# Substitutions in a minibinder against YcgL domain-containing protein P873_08430

The target was YcgL domain-containing protein P873_08430, from Xanthomonadales.

Target sequence: MQAFVYKSLRRQGSYLYLARRDDFSTVPEPVLAPLGRLEFVLEFALTADRRLAQADPAVVRRNLTDRGFHLQVPPTMPDPMVDG

Starting binder sequence: GDREELERLFRRLREYAADKPPDTREAVEEFIRSIRERGASLREALSDIDSVFTIFLSPRELERLLRFLQ

Co-folded model of the target and the binder:
């Protein structure tokens, strides 16, 4: 399947994946509204063996299939205090 | 011009990805396609590198890519 990725200008590091390009109609308002302005960045092939760095691809595929969207939030930052 | 600099960027990205896993090579081609389809400028393409490759690369891998492109 194809995924269409948008970056949030308001919440940097957050990305919205859509199953259909520019089809935000499936995204609930409580999810969509906090993201503010969205800019299209990428269409990519989310095949069965495709790896993602920030998400489980099976979860992303399921959400795109079942809901039409997937929200990717920023990862937790490592604590560097031990290294100084 | 801008087109020549974009083609140089694309060549650099492919060079970086040549010894990387297939997923990374595919990500480079998907990025190039997105830039060409949108008619993006060199500046826009450089700005989008971080956003696109964070999807596929760990923070450490992304840092290595960014250093390679400098």
């Amino acid at each position: 399947m194809q995924a269409f990725v948008y970056k949030s200008l308001r919440r940097q590091g957050s990305y919205l994946y859509l199953a259909r390009r520019d089809d935000f109609s499936t995204v609930p308002e409580p999810v969509l509204a906090p993201l503010g302005r969205l800019e299209f960045v990428l269409e990519f092939a989310l095949t069965a063996d495709r790896r993602l760095a920030q998400a489980d691809p099976a979860v992303v595929r399921r959400n795109l299939t079942d809901r039409g969207f997937h929200l990717q939030v920023p990862p937790t930052m490592p604590d560097p205090m031990v290294d100084g | 011009g801008d087109r020549e600099e974009l083609e140089r960027l694309f060549r650099r990205l492919r060079e970086y990805a040549a010894d990387k896993p297939p997923d990374t090579r595919e990500a480079v081609e998907e990025f190039i396609r997105s830039i060409r389809e949108r008619g993006a400028s060199l500046r826009e393409a450089l700005s989008d590198i971080d956003s696109v490759f964070t999807i596929f690369l760990s923070p450490r891998e992304l840092e290595r890519l960014l250093r390679f492109l400098q």

All structures and binding outcomes described here were predicted by computation, and none was measured in an assay.

## Glu26 to Asp, Phe31 to Asp, Ser47 to Pro

In the starting binder, the first parent, Glu26 of helix 2 formed a salt bridge with target Arg50, while Phe31 and Ser47 only grazed target Leu42 and Lys7. Substituting Asp, Asp and Pro, respectively, was predicted to weaken binding greatly. No reliable pose emerged. A charge in place of an aromatic ring, or a proline within helix 3, may have disturbed the binder's fold.

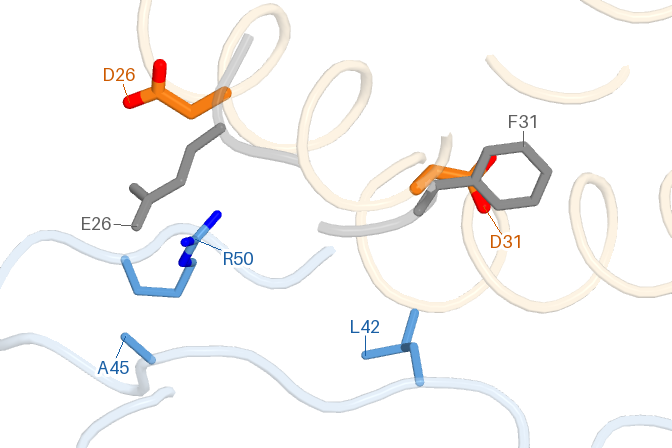
Glu26 to Asp and Phe31 to Asp, with old side chains gray, new ones orange, and target Leu42, Ala45 and Arg50 blue. These views use one predicted model apiece and draw its polar contacts as dashes; the discussion ignores those that don't recur across predictions.

## Glu26 to Arg, Ala27 to Asp, Ser34 to Trp

Binder Glu26 paired with target Arg50, which Ala27 brushed, and Ser34 hydrogen-bonded to the backbone of target Val41. Introducing Arg26, Asp27 and Trp34 was expected to make binding far weaker. The complex could not be modelled with confidence, though repulsion between arginines and crowding by the indole were both plausible.

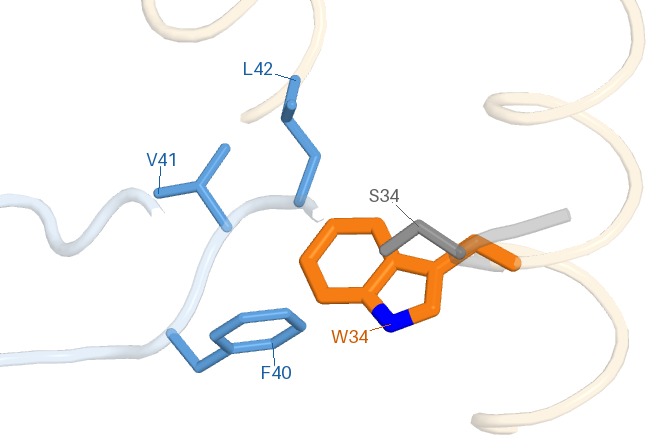
Ser34 to Trp beside target Phe40, Val41 and Leu42.

## Glu26 to Arg, Phe56 to Val

The same charge reversal was combined with valine in place of binder Phe56, whose ring reached from helix 3 to target Leu42, Phe44, Arg50 and Leu52. Computationally, this variant bound much less favorably than the parent.

Val56 scarcely reached the target, Arg26 sat near the like charge of target Arg50, and binder Arg38 lost its hydrogen bond to the backbone of target Val41. Lost packing and repulsion probably both contributed.

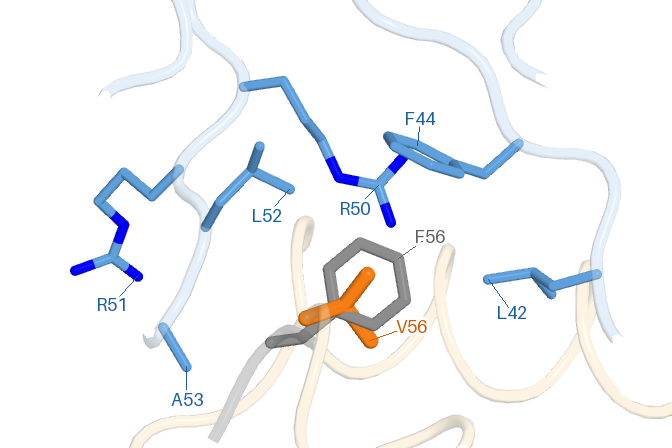
Phe56 to Val among target Leu42, Phe44, Arg50 and Leu52.

## Ala27 to Glu, Ser34 to Trp

Two small binder residues were enlarged: Ala27, at the fringe of target Arg50, and Ser34, bonded to the backbone of target Val41. Carrying Glu27 and Trp34, the binder was predicted to bind far worse than the parent, and its placement was uncertain. Both Trp34 variants had fared badly, suggesting little room beside the target strand, although tryptophan was never tested alone.

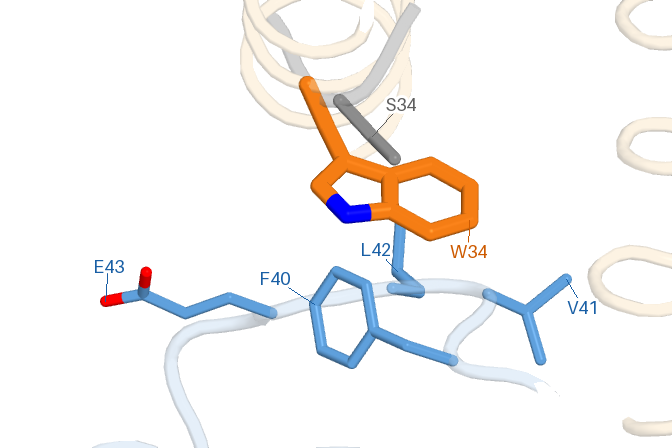
Ser34 to Trp, laid onto the parent's pose, near target Phe40 through Glu43.

## Glu26 to Asp, Glu30 to Ala

Both binder glutamates formed salt bridges with target Arg50. Glu30 also rested on target Phe44 and hydrogen-bonded to the backbone of Ala45. Shortening them to Asp26 and Ala30 weakened predicted binding.

Both new side chains made only glancing contact, and gains elsewhere, including binder Ser34 against target Leu42, did not compensate. Reach seemed to matter, since aspartate kept the charge but lost the salt bridge.

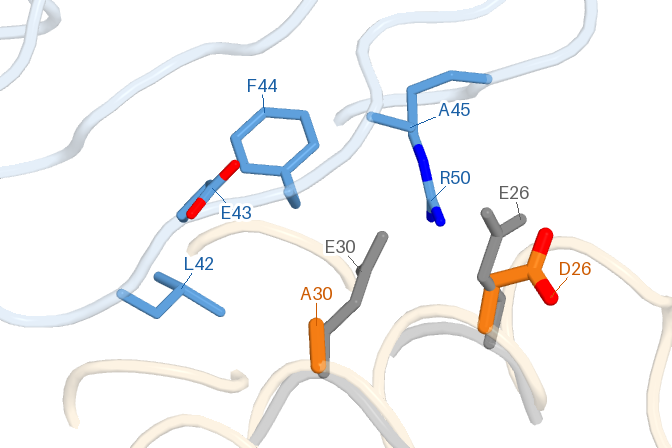
Glu30 to Ala and Glu26 to Asp near target Phe44, Ala45 and Arg50.

## Ile55 to Glu, Phe56 to Leu

Binder Ile55 lay against target Val5 and shared a backbone hydrogen bond with Ala53, while Phe56 filled the neighboring hydrophobic patch. Placing Glu55 and Leu56 in the binder was expected to make binding much weaker. No dependable complex was obtained. Burying a carboxylate on a nonpolar surface was probably costly, and losing the ring may have added to the penalty.

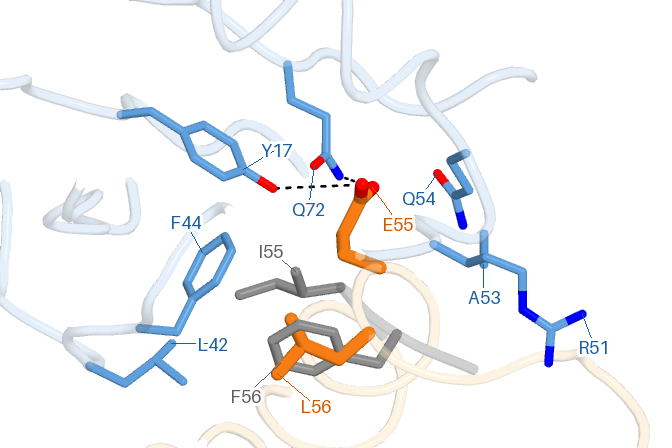
Ile55 to Glu and Phe56 to Leu with target Tyr17, Leu42, Phe44 and Ala53.

## Glu26 to Asp, Phe31 to Val, Arg38 to Met

Binder Arg38 leaned on target Phe40 and hydrogen-bonded to the backbone of Val41. Glu26 paired with target Arg50, and Phe31 skimmed target Leu42. Computationally, the variant with Asp26, Val31 and Met38 bound very unfavorably compared with the parent.

Met38 kept the Phe40 contact but could not donate a side-chain hydrogen bond, and Asp26 made no salt bridge. Binder Asp23 and Ser34 also lost bonds to the target backbone, suggesting a general loosening of the polar contacts along helix 2.

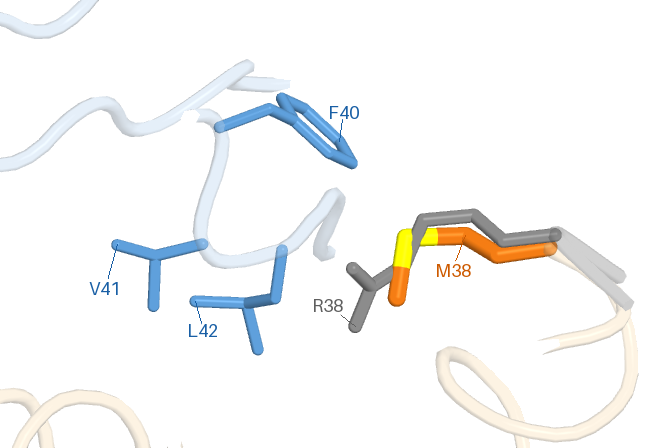
Arg38 to Met near target Phe40, Val41 and Leu42, with the parent laid onto the new pose.

## Asp23 to Tyr, Val52 to Ala, Phe56 to Tyr

Binder Asp23 formed a salt bridge with target Arg50 and bonded to the backbone of Arg51, while Val52 and Phe56 both touched target Leu42. Carrying Tyr23, Ala52 and Tyr56, the binder was computed to bind far worse than the parent. Without a trustworthy pose the cause remained open, but a bulky ring at 23 or a buried hydroxyl at 56 could have been responsible.

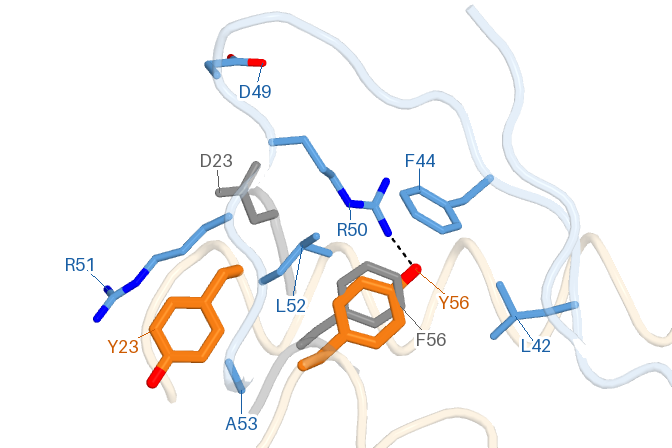
Phe56 to Tyr and Asp23 to Tyr with target Leu42, Phe44, Arg50 and Arg51.

## Glu26 to Gln, Ile55 to Leu

Binder Glu26, the partner of target Arg50, became a neutral amide, and Ile55, against target Val5, became its isomer. Together these substitutions strengthened predicted binding, and the variant became the parent.

Gln26 still lay along Arg50, without the salt bridge. Leu55 retained the old contacts and added target Tyr15, to which binder Ser51 gained a backbone hydrogen bond, although Arg38 lost its bond to target Val41. Branching farther from the backbone may have let leucine fit better, but the two substitutions were not separated.

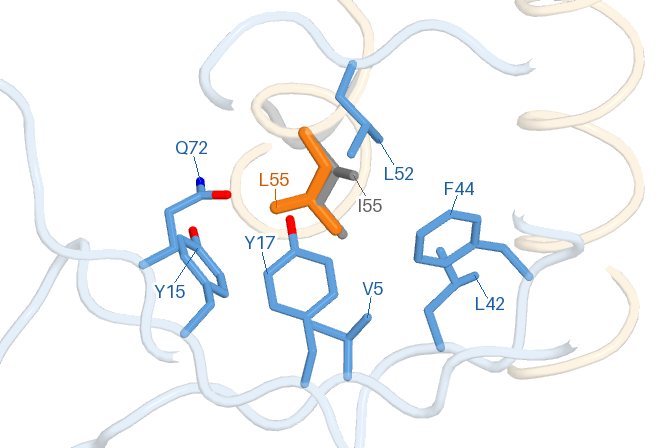
Ile55 to Leu among target Val5, Tyr15, Tyr17 and Leu42.

## Ser34 to Gln, Val52 to Ala

In the new parent, Ser34 bonded to the backbone of target Val41, and Val52 covered target Val41 and Leu42. Adding Gln34 and Ala52 was expected to make binding weaker.

Gln34 lay across target Phe40 and Leu42 without serine's hydrogen bond, and Ala52 made little contact. Binder Arg38 lost its hold on Phe40, and Ser51 its bond to target Tyr15. The longer glutamine may have displaced Arg38 from the strand.

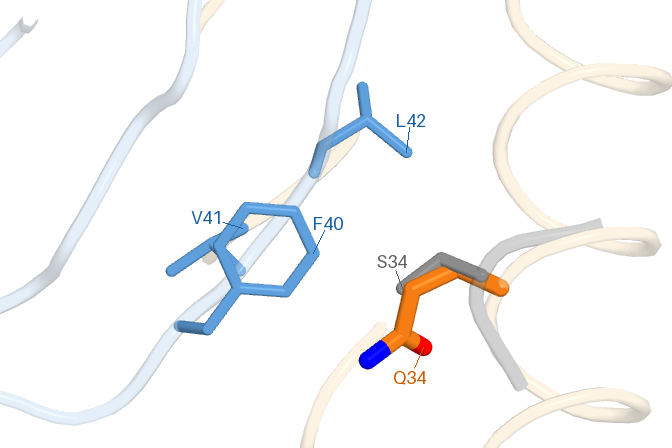
Ser34 to Gln against target Phe40, Val41 and Leu42.

## Glu37 to Lys, Ser51 to Asn, Phe56 to Leu

Binder Glu37 sat near the like charge of target Glu43, Ser51 engaged target Tyr15, and Phe56 spanned the hydrophobic patch. Computationally, the binder carrying Lys37, Asn51 and Leu56 bound far less favorably than the parent.

Lys37 formed a salt bridge with Glu43, and Asn51 hydrogen-bonded to Tyr15. Leu56, however, kept target Leu42 and Phe44 but lost Arg50 and Leu52, while binder Asp23 lost its salt bridge and its bond to target Arg51. Losses along this target loop apparently outweighed the improved charge pairing.

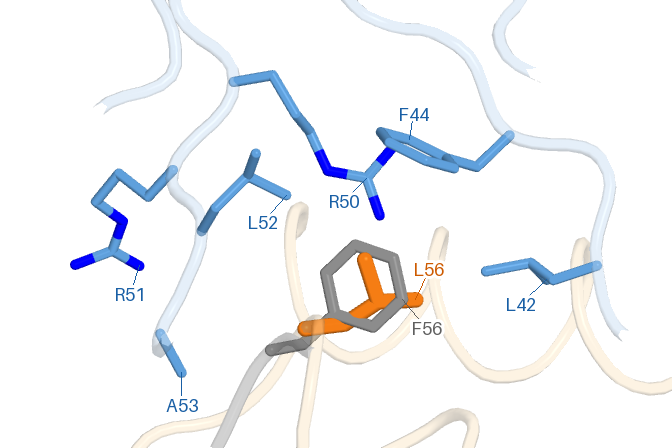
Phe56 to Leu among target Leu42, Phe44, Arg50 and Leu52.

## Phe56 to Ile, Leu57 to Arg

Binder Phe56 was closely packed against the target, whereas Leu57, in the following loop, only brushed target Ala53 and Gln54. Carrying Ile56 and Arg57, the binder was predicted to bind much worse than the parent. No convincing pose was found. Every variant lacking Phe56 had fared very poorly, suggesting a need for its large nonpolar ring, though each carried other substitutions.

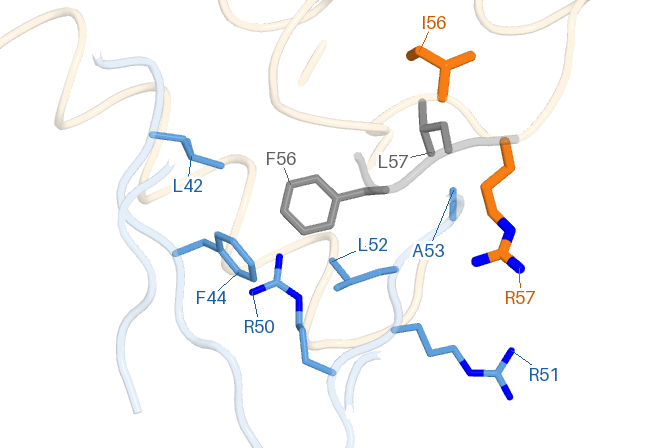
Phe56 to Ile and Leu57 to Arg, laid onto the parent's pose, near target Phe44, Leu52 and Ala53.

## Asp23 to Asn, Ala40 to Leu, Val52 to Ala

Binder Asp23 engaged target Arg50 and Arg51, Ala40 lay in a loop without lasting target contact, and Val52 touched target Val41 and Leu42. Substituting Asn23, Leu40 and Ala52 was predicted to strengthen binding, and all three were carried forward.

Asn23 exchanged the salt bridge for a hydrogen bond to Arg50 and kept the backbone bonds. Ala52 gave up packing, but binder Gln26 now hydrogen-bonded to target Arg50, Ser34 met target Leu42, and Arg38 regained target Val41. Helix 2 may have seated better. Ala52 had also appeared in two poorer variants, and the contacts revealed no role for Leu40, so no single substitution could be credited.

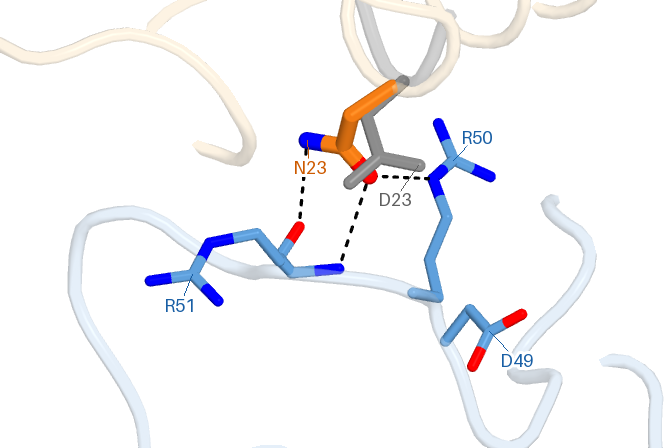
Asp23 to Asn beside target Asp49, Arg50 and Arg51.

## Pro22 to Ala, Gln26 to Glu, Thr54 to Pro

In this parent, Pro22 had no persistent target contact, Gln26 hydrogen-bonded to target Arg50, and Thr54 touched target Tyr15. Introducing Ala22, Glu26 and Pro54 was expected to make little difference to binding, and the parent was retained.

Glu26 restored its salt bridge, while Pro54 left Tyr15 and binder Asp48 lost its pairing with target Lys7. These changes may have cancelled, or each may have mattered little.

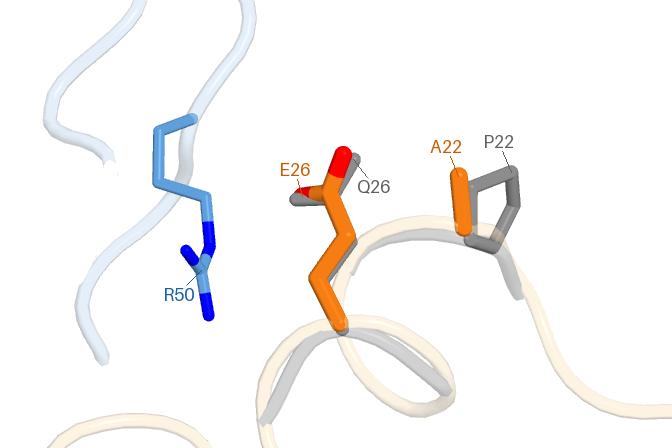
Gln26 to Glu and Pro22 to Ala with target Arg50.

## Gln26 to Glu, Asp48 to Ala, Ala52 to Val

Binder Gln26 bonded to target Arg50, Asp48 paired with target Lys7 while lying near Glu39, and Ala52 grazed target Val41 and Leu42. Computationally, the variant with Glu26, Ala48 and Val52 bound less favorably than the parent.

Glu26 and Val52 recovered their earlier contacts, but Ala48 made no lasting ones, and binder Ser34 and Ser51 lost hydrogen bonds to target Val41 and Tyr15. Since the preceding variant had tolerated both Glu26 and loss of the Lys7 salt bridge, valine's bulk may have interfered in this background.

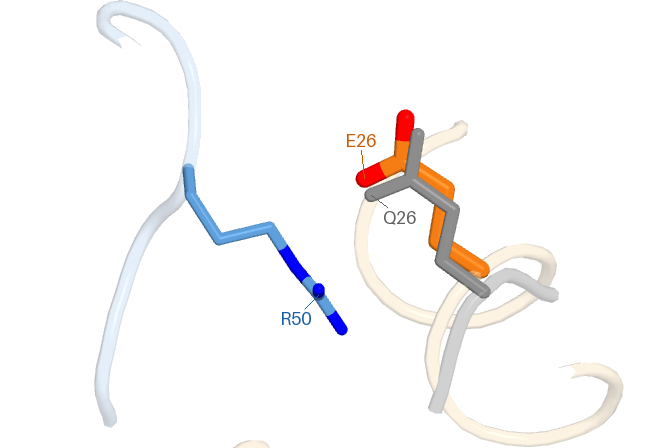
Gln26 to Glu beside target Arg50.

## Glu30 to Tyr, Arg38 to Gln

Both binder residues gripped the target backbone, Glu30 at Ala45 and Arg38 at Phe40 and Val41, and Glu30 also paired with target Arg50. Carrying Tyr30 and Gln38, the binder was modelled as binding far worse than the parent. The pose was unreliable, but the substitutions probably removed anchors at both ends of the target strand.

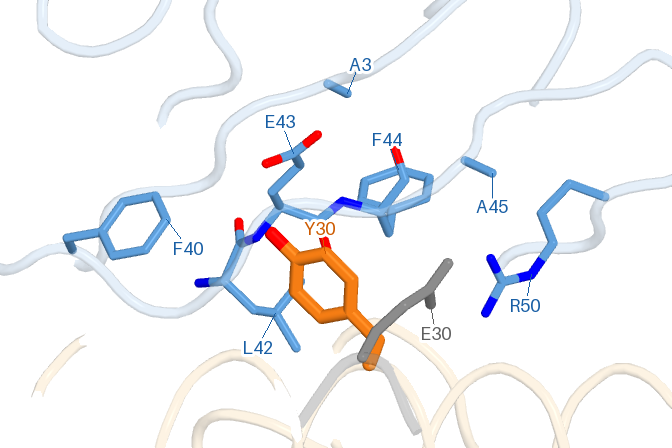
Glu30 to Tyr, laid onto the parent's pose, near target Phe44, Ala45 and Arg50.

## Arg38 to Met, Leu57 to Pro

Methionine replaced binder Arg38, which held target Phe40 and Val41, and proline replaced Leu57, which skimmed target Ala53. The pair sharply weakened predicted binding and left no well-defined complex. Loss of arginine's hydrogen-bond donors was a plausible factor, as in the other Arg38 variants, and proline may also have strained the backbone beside binder Phe56.

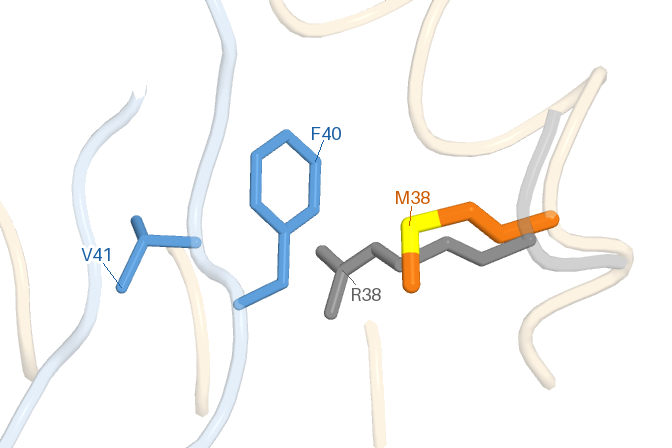
Arg38 to Met, laid onto the parent's pose, beside target Phe40 and Val41.

## The final design

The best design carried Asp23 to Asn, Glu26 to Gln, Ala40 to Leu, Val52 to Ala and Ile55 to Leu. It was predicted to bind far better than the starting binder, with a confidently modelled interface.

Final binder sequence: GDREELERLFRRLREYAADKPPNTRQAVEEFIRSIRERGLSLREALSDIDSAFTLFLSPRELERLLRFLQ

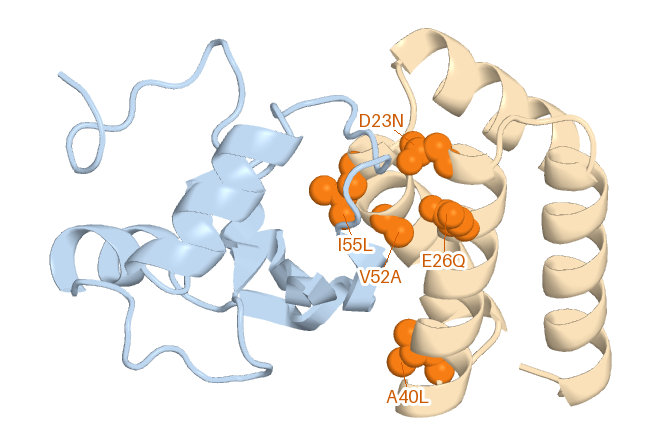
The final complex, with the target pale blue, the binder pale orange and the substituted side chains as orange spheres.

## What the target asked of a binder

The predictions favored a nonpolar anchor on helix 3. Binder Phe56 lay among target Leu42, Phe44, Arg50 and Leu52, and Leu55 met target Val5 and Tyr15 while pairing its backbone with Ala53. Nearby, binder Asp48 and Ser51 supplied polar contacts to target Lys7, and alanine sufficed at position 52.

On helix 2, they favored side chains able to hydrogen-bond to the target backbone from Phe40 to Ala45: a long carboxylate at 30, a small hydroxyl at 34 and arginine at 38. Around target Arg50, neutral amides served at binder positions 23 and 26, with Glu30 providing the salt bridge.

The predictions disfavored variants that replaced binder Phe56, Glu30 or Arg38, enlarged Ser34, put a charge at 55, or made position 26 shorter or positive. Extra salt bridges did not reliably improve predicted binding. Because every variant combined substitutions, these preferences remained inferences about the individual positions.